# Reading a nanobody interface against a DjlA-like domain

A tryptophan at the end of a helix is the bulkiest residue of this site, which also includes two loops and an acidic helical face. The target is a co-chaperone DjlA N-terminal domain-containing protein from Myxococcota, possibly just one domain of it. Every structure and every verdict on binding here comes from computation, not measurement.

Target sequence: MPHPQAMSMLRILAGLSWSDGVLAESERANLERLIGATALDDDERARASAWLSEAVVFDEKLVADLSENQRLATYQAAVRLAIGDLDLAEAERAFLEELRQALDIDADTAREIADGVSRPTG

Starting nanobody: QVQLQESGGGLVQPGGSLRLSCAASGSISSFRAVGWYRQPPGKQREWVATINYRGETKYADSVKGRFAISRDNAKNTVYLQMNDLKPEDTAVYYCNAGRGLRQSWGQGTQVTVSS

In silico complex, binder last:
């Protein structure tokens, strides 16, 4: 069964990971883990897995297919990828701000999402 | 708004070479990555090669060893040297430059590899 919105969300997140034209091993591992945790059919999983070795660029059309809740979930996942890298560079912060704007998420909501992801619970 | 202009495409026999150029109207050094993509007839656009601001390069498996991407910051231009061309390399080749989420695309240059 196809999961087109999940594919759009994953492609946006792959674009974050490839934002400086290369995919570092830690970024690759994090993206691979996310793909593995996402419900996809075999063809979708093969396509998403190709993004681990092929450069991905953001496409505004990917956002058009997402509901408001899916846009929020995408941003939350993007923050998790950036923080999970343990090496949150300025380029990743700039990308996250541009993503916030592209997903039409207000700054207070984005801050709440980022705070929820960053909270030390353990 | 930065504009990109590709050039250097044409008709070439298998085994031949071409050098594509991507000239930017603004500073190419302001982009984190510049890449070449191609759209074969009847297929989706696919990635070919990328060079980033640190000079690191990556290539699709189908072109590795045959194609080389490079940049000349003084000329504000990125190049794609294509050697040992094959009929499957036939496509419209596009230059893409990225700065965060913002993407600039050129209009494309046709490469045709045919005996």
């Amino acid at each position: 069964m196809p999961h087109p919105q999940a594919m759009s969300m994953l492609r946006i997140l792959a674009g974050l990971s490839w934002s400086d034209g290369v995919l570092a091993e830690s970024e690759r591992a994090n993206l691979e883990r996310l793909i593995g945790a996402t419900a996809l059919d075999d063809d979708e999983r093969a396509r998403a897995s190709a993004w681990l070795s092929e450069a991905v660029v953001f496409d505004e059309k990917l956002v058009a297919d997402l509901s408001e809740n899916q846009r929020l979930a995408t941003y939350q996942a993007a923050v998790r990828l950036a923080i999970g890298d343990l090496d949150l560079a300025e380029a990743e912060r700039a990308f996250l701000e541009e993503l916030r704007q592209a997903l039409d998420i207000d700054a207070d909501t984005a801050r709440e999402i980022a705070d929820g992801v960053s909270r030390p619970t353990g | 708004q930065v504009q990109l202009q590709e050039s250097g495409g044409g008709l070439v026999q298998p085994g031949g070479s071409l050098r594509l150029s991507c000239a930017a109207s603004g500073s190419i050094s302001s982009f984190r990555a510049v890449g070449w993509y191609r759209q074969p007839p009847g297929k989706q656009r696919e990635w070919v090669a990328t060079i980033n601001y640190r000079g690191e390069t990556k290539y699709a498996d189908s072109v590795k060893g045959r194609f080389a991407i490079s940049r000349d910051n003084a000329k504000n231009t990125v190049y794609l040297q294509m050697n040992d061309l094959k009929p499957e390399d036939t496509a419209v080749y596009y230059c893409n430059a990225g700065r965060g989420l913002r993407q600039s695309w050129g209009q494309g240059t046709q490469v045709t590899v045919s005996s």

Numbering runs sequentially along each chain rather than following an antibody scheme. All replacements are in the binder, and each variant is compared with the template, the best design so far.

Initially, binder L101 in CDR3 rests against target F58, F95, E98 and L99, with a backbone hydrogen bond to E98. CDR2 meets the target's D20–V22 loop, and framework W47 lies against target E54 and A55.

## CDR3 and the helical face

What does R32Q+G100R do to the starting design?

Prediction: The pair is expected to hurt. In the template, CDR1 residue R32 contacts target A91, while G100 in CDR3 grazes target F95 and E98. The variant has no reliable modelled placement. Arginine may be too large for position 100, but either replacement could be responsible.

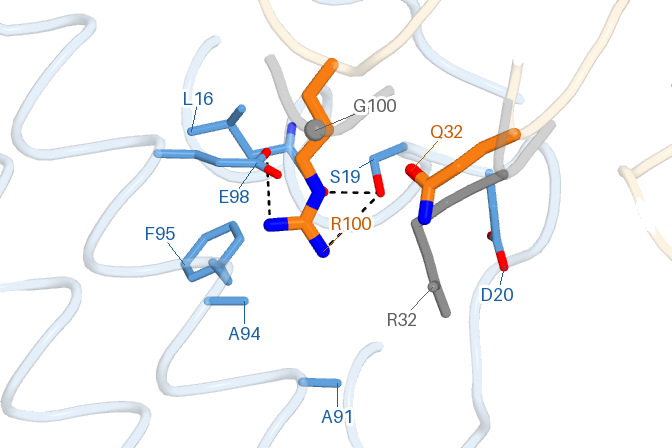
G100R and R32Q near target A91, F95 and E98, with old side chains gray, new ones orange and target residues blue. These views use one predicted model apiece and draw its polar contacts as dashes; the text follows the consensus of the predictions, so the two can differ.

How does R54Q+G100P fare?

Prediction: It is predicted to be deleterious. Binder R54 in CDR2 lightly touches target D20, and glutamine removes a positive charge beside that acid. Proline restricts the CDR3 backbone where glycine allows freedom. Both are plausible costs, but the docking becomes too uncertain to show new contacts.

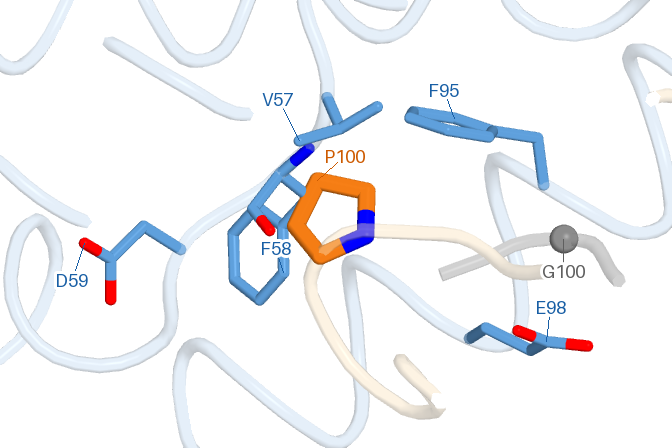
G100P, laid onto the template's pose, near target F95 and E98.

What happens with L101Y alone?

Prediction: Tyrosine is expected to hurt. Leucine fits among target F58, F95, E98 and L99, whereas the variant finds no dependable binding position. This largely hydrophobic pocket probably suits a compact aliphatic group better than a ring with a polar tip.

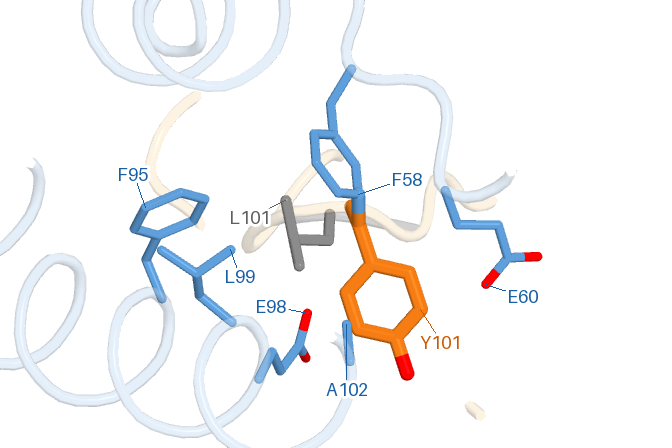
L101Y beside target F58, F95, E98 and L99.

And with L101Y+Q103N?

Prediction: This variant, too, is predicted to be deleterious. Asparagine shortens the CDR3 side chain that lies against target V57, and the complex is again poorly defined. Since tyrosine alone already has that effect, little can be learned about position 103.

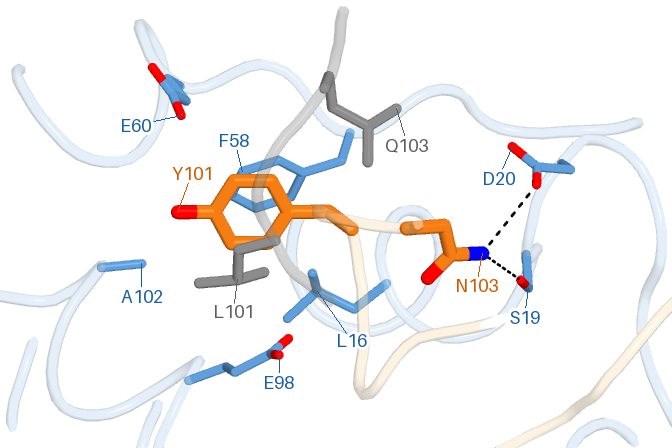
L101Y and Q103N with target residues including F58, E60 and E98.

## CDR2 and the glycine loop

What is the effect of T50G?

Prediction: Removing this side chain is expected to hurt. Binder T50 sits against target G21, and without it no convincing complex emerges. A target glycine leaves its backbone exposed, and threonine may fill the small space above it.

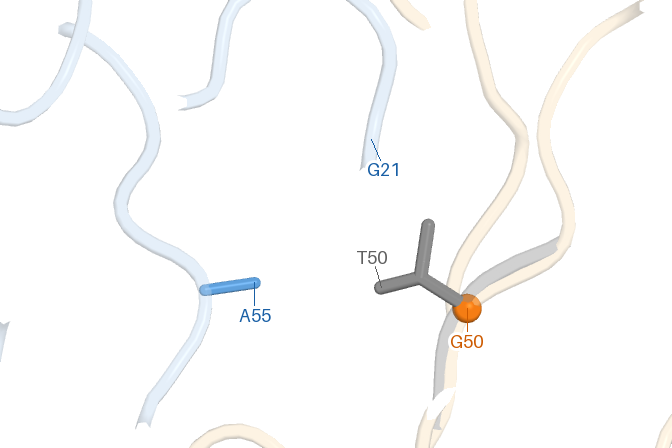
T50G, laid onto the template's pose, near target G21 and A55.

## Positions around the central pocket

How does R32H+L101I compare with the template?

Prediction: The pair is predicted to be strongly beneficial, and this variant becomes the template. Binder H32 keeps arginine's contact with target A91 and adds packing and a hydrogen bond to target E90. Binder R99 also gains a salt bridge to E90. I101 retains all of leucine's partners and its backbone hydrogen bond. The new polar contacts could explain the gain, as could a snugger isoleucine, but neither replacement is tested alone.

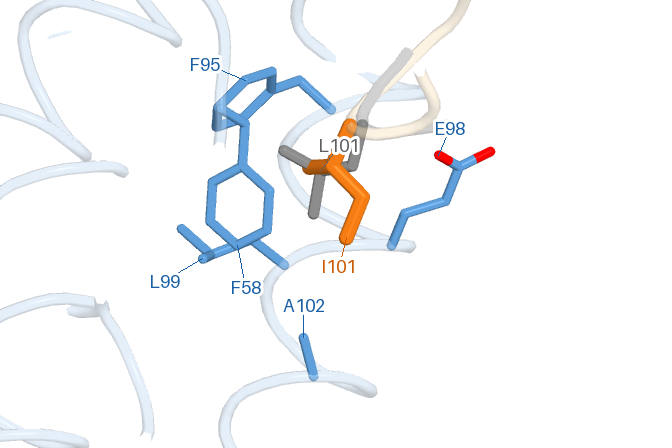
L101I among target F58, F95, E98 and L99.

What follows from H32L+I101H?

Prediction: A large deleterious effect is expected, with no trustworthy pose. Leucine cannot make binder H32's hydrogen bond to target E90, and histidine brings a polar ring to the pocket that I101 fills. Each position plausibly receives the chemistry that suits the other.

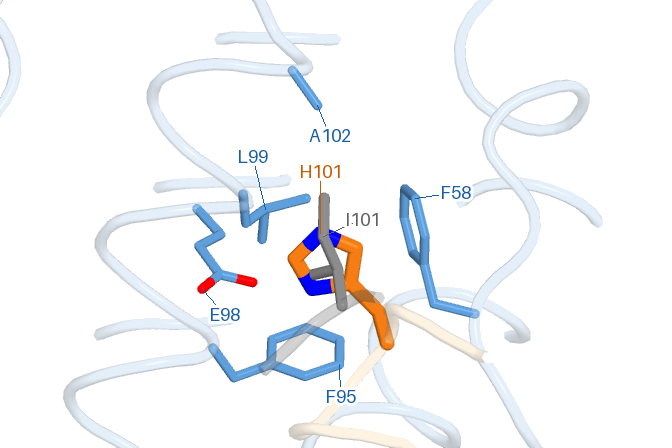
I101H, laid onto the template's pose, near target F58, F95 and L99.

What about T50M+I101F?

Prediction: Together they are expected to hurt badly. Methionine lengthens the side chain facing target G21, and phenylalanine enlarges the one between target F58 and F95. The binder's placement becomes unresolved, possibly through crowding at either spot.

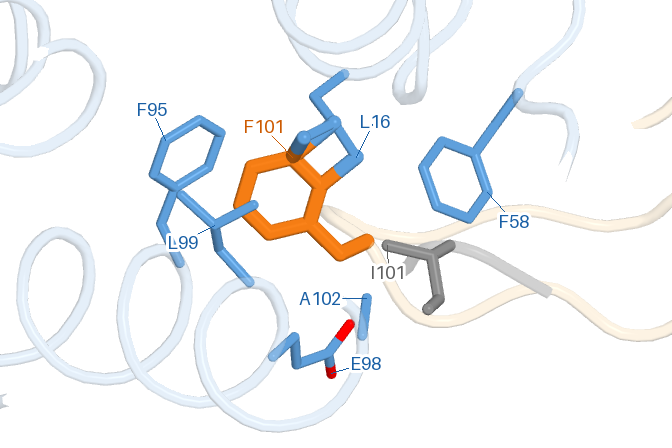
I101F beside target F58, F95, E98 and L99.

Where does A33N+I101L leave the design?

Prediction: It is predicted to be strongly deleterious, and the interface can no longer be modelled reliably. Binder A33 in CDR1 nestles against target D20, where asparagine may lack room. Leucine occupies the pocket in the starting design, so suspicion falls more on N33, although that remains an inference.

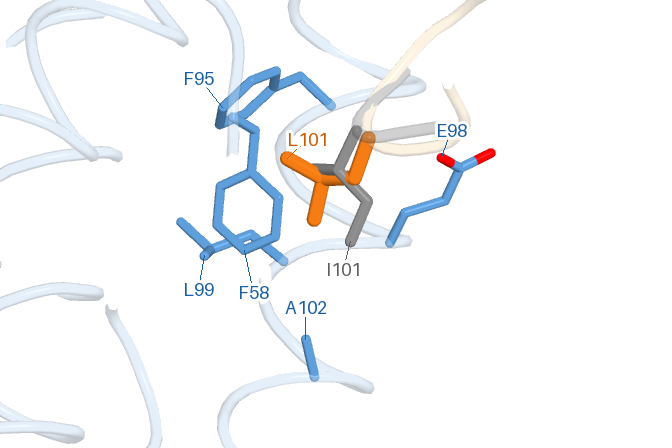
I101L, laid onto the template's pose, near target F58, F95 and L99.

What does G100Y do?

Prediction: This replacement is expected to hurt a great deal. Glycine only brushes target A94, F95 and E98, while tyrosine lies against all three and A91. However, binder R99 loses its salt bridge to target E90. A like-charge approach between binder E56 and target D20 also disappears. The ring may shift the binder at a cost that extra contact cannot repay.

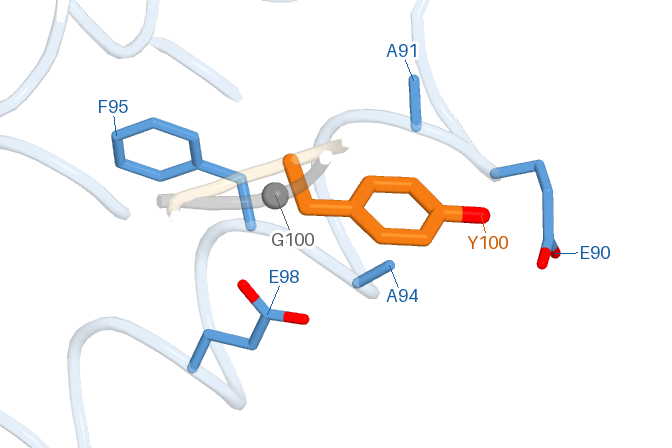
G100Y beside target E90, A91, A94, F95 and E98.

## CDR2 and its neighbours

How does the design respond to T50K?

Prediction: Lysine is predicted to be highly deleterious. Threonine's contact with target G21 gives way to an undetermined pose. With glycine also disfavored here, the position seems to need a side chain, but not a long, charged one.

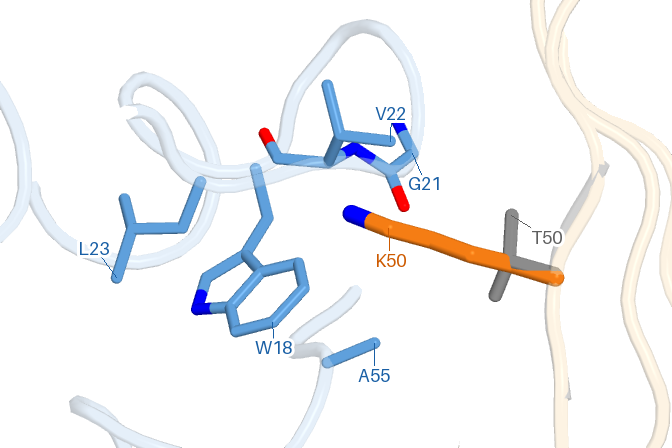
T50K, laid onto the template's pose, near target W18, G21 and V22.

What is the result of Y53H+G100A?

Prediction: The combination is expected to hurt. Binder Y53 in CDR2 skims target D20, E90 and A91, whereas histidine holds no lasting contact. Binder A100 packs against target A94 and E98, and binder R102 gains a backbone hydrogen bond to E98. These contacts do not readily explain the decline.

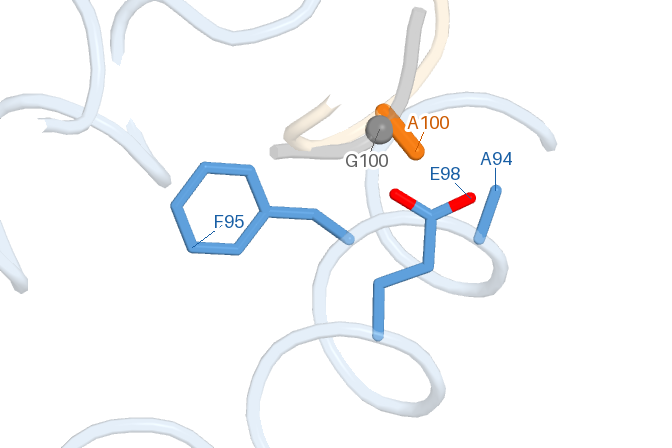
G100A near target A94, F95 and E98.

What does K58Q change?

Prediction: It is expected to help greatly, and it is carried into the template. Binder K58 in CDR2 rests on target V22. Glutamine keeps that contact, adds target W18 and forms a hydrogen bond to the backbone of target L23. Binder T50 also gains one to the backbone of target G21. A neutral amide, able to both donate and accept hydrogen bonds, appears well matched to this exposed loop.

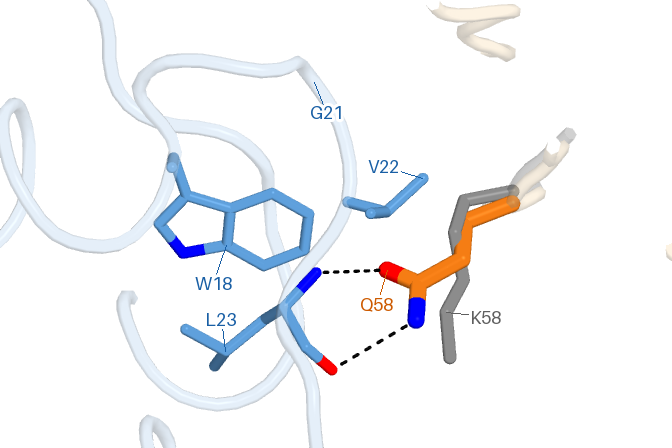
K58Q beside target W18, G21, V22 and L23.

How does T50L+I101F perform on this template?

Prediction: The expected effect is severely deleterious, and no credible docking remains. Leucine lacks the hydroxyl that can bond binder T50 to the backbone of target G21, and phenylalanine again puts a ring in I101's pocket. Their separate costs are unknown.

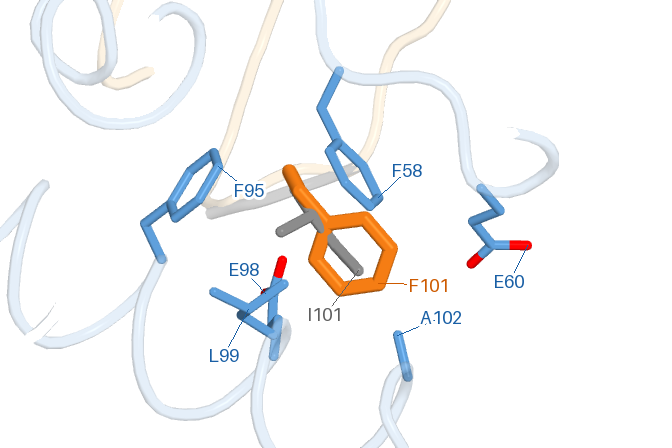
I101F near target F58, F95, L99 and A102.

## Polar contacts across the site

What comes of V34L+Y53R?

Prediction: This variant is predicted to be beneficial and takes over as the template. Binder position 34 in CDR1 has no persistent target contact before or after. Binder R53 trades tyrosine's glancing contacts for a salt bridge to target E90, while binder R99 loses its own. Arginine may reach that acid better from CDR2, though an indirect contribution from L34 is possible.

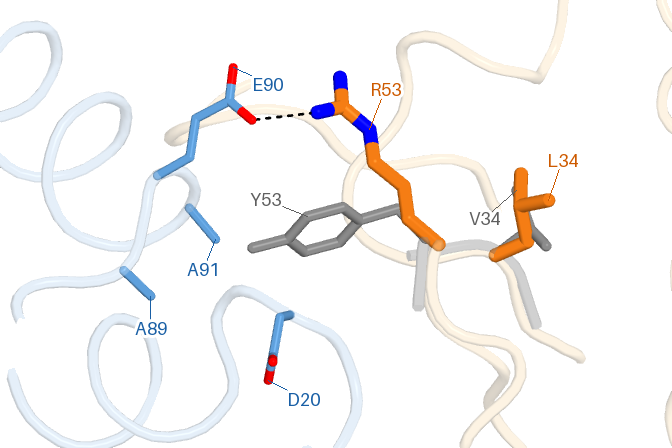
Y53R and V34L with target D20, A89, E90 and A91.

What happens when Q58K+I101L restores two starting residues?

Prediction: The reversal is expected to hurt. Binder K58 still touches target W18 and V22 but lacks glutamine's hydrogen bond to the backbone of target L23. Leucine keeps the same partners as isoleucine. The lost bond is the likelier cause, consistent with K58Q alone.

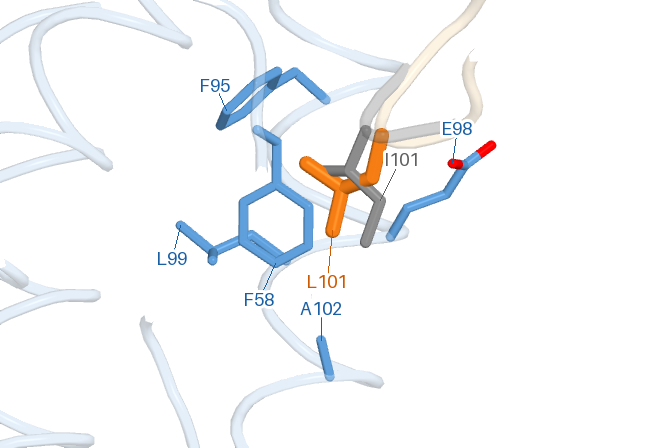
I101L among target F58, F95, E98 and L99.

What does G100D do?

Prediction: Aspartate is predicted to be strongly deleterious. Where glycine makes only faint contact, it presses a negative charge against target E98, and binder I101 loses its backbone hydrogen bond to that residue. Repulsion probably compounds the difficulty of fitting any side chain here.

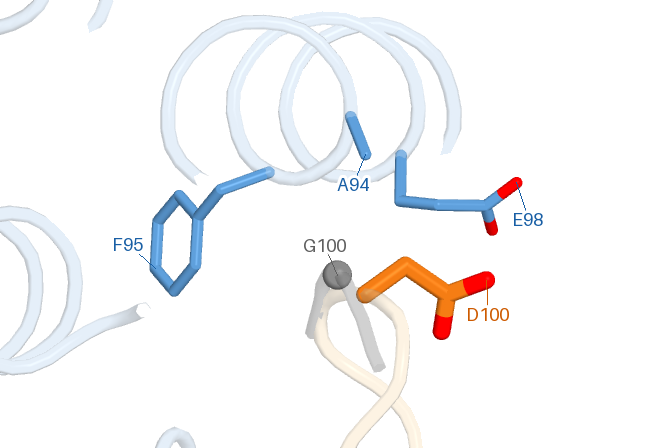
G100D beside target A94, F95 and E98.

## What the target wants

The best design carries R32H+V34L+Y53R+K58Q+L101I. It has a confidently modelled interface and is predicted to bind far better than the start.

Final nanobody: QVQLQESGGGLVQPGGSLRLSCAASGSISSFHALGWYRQPPGKQREWVATINRRGETQYADSVKGRFAISRDNAKNTVYLQMNDLKPEDTAVYYCNAGRGIRQSWGQGTQVTVSS

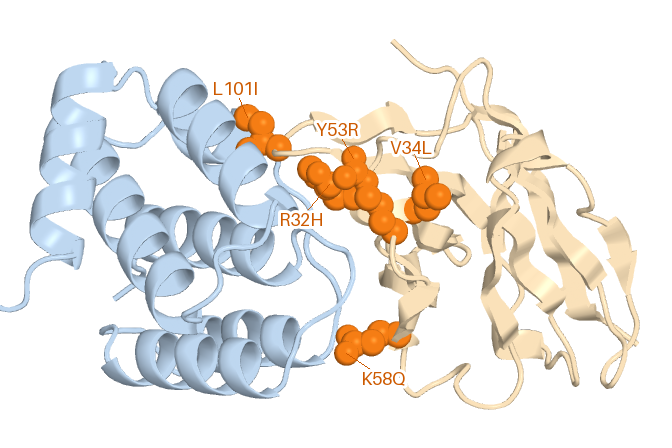
The whole final complex, with the target pale blue, the binder pale orange and side chains that differ from the start as orange spheres.

The predictions favor a branched aliphatic residue at binder position 101, packed among target F58, F95 and L99 and bonded through its backbone to E98. Every variant with a ring there fares worse. Next door, they favor keeping G100, since all side chains tried, alone or in pairs, accompany a decline.

Along the target's W18–L23 stretch, the predictions favor neutral polar groups that meet the backbone: threonine at binder position 50 and glutamine at 58. Binder W47 and Q103 add packing against target E54, A55 and V57.

Around the target's acids, the favored design pairs binder R53 with E90 and binder R54 with D20. It keeps a small A33 beside target D20 and H32 against target A91, although histidine's earlier hydrogen bond to E90 is absent from the final model. The predictions argue against long or missing side chains at binder position 50, bulk at 100, and a negative charge beside target E98.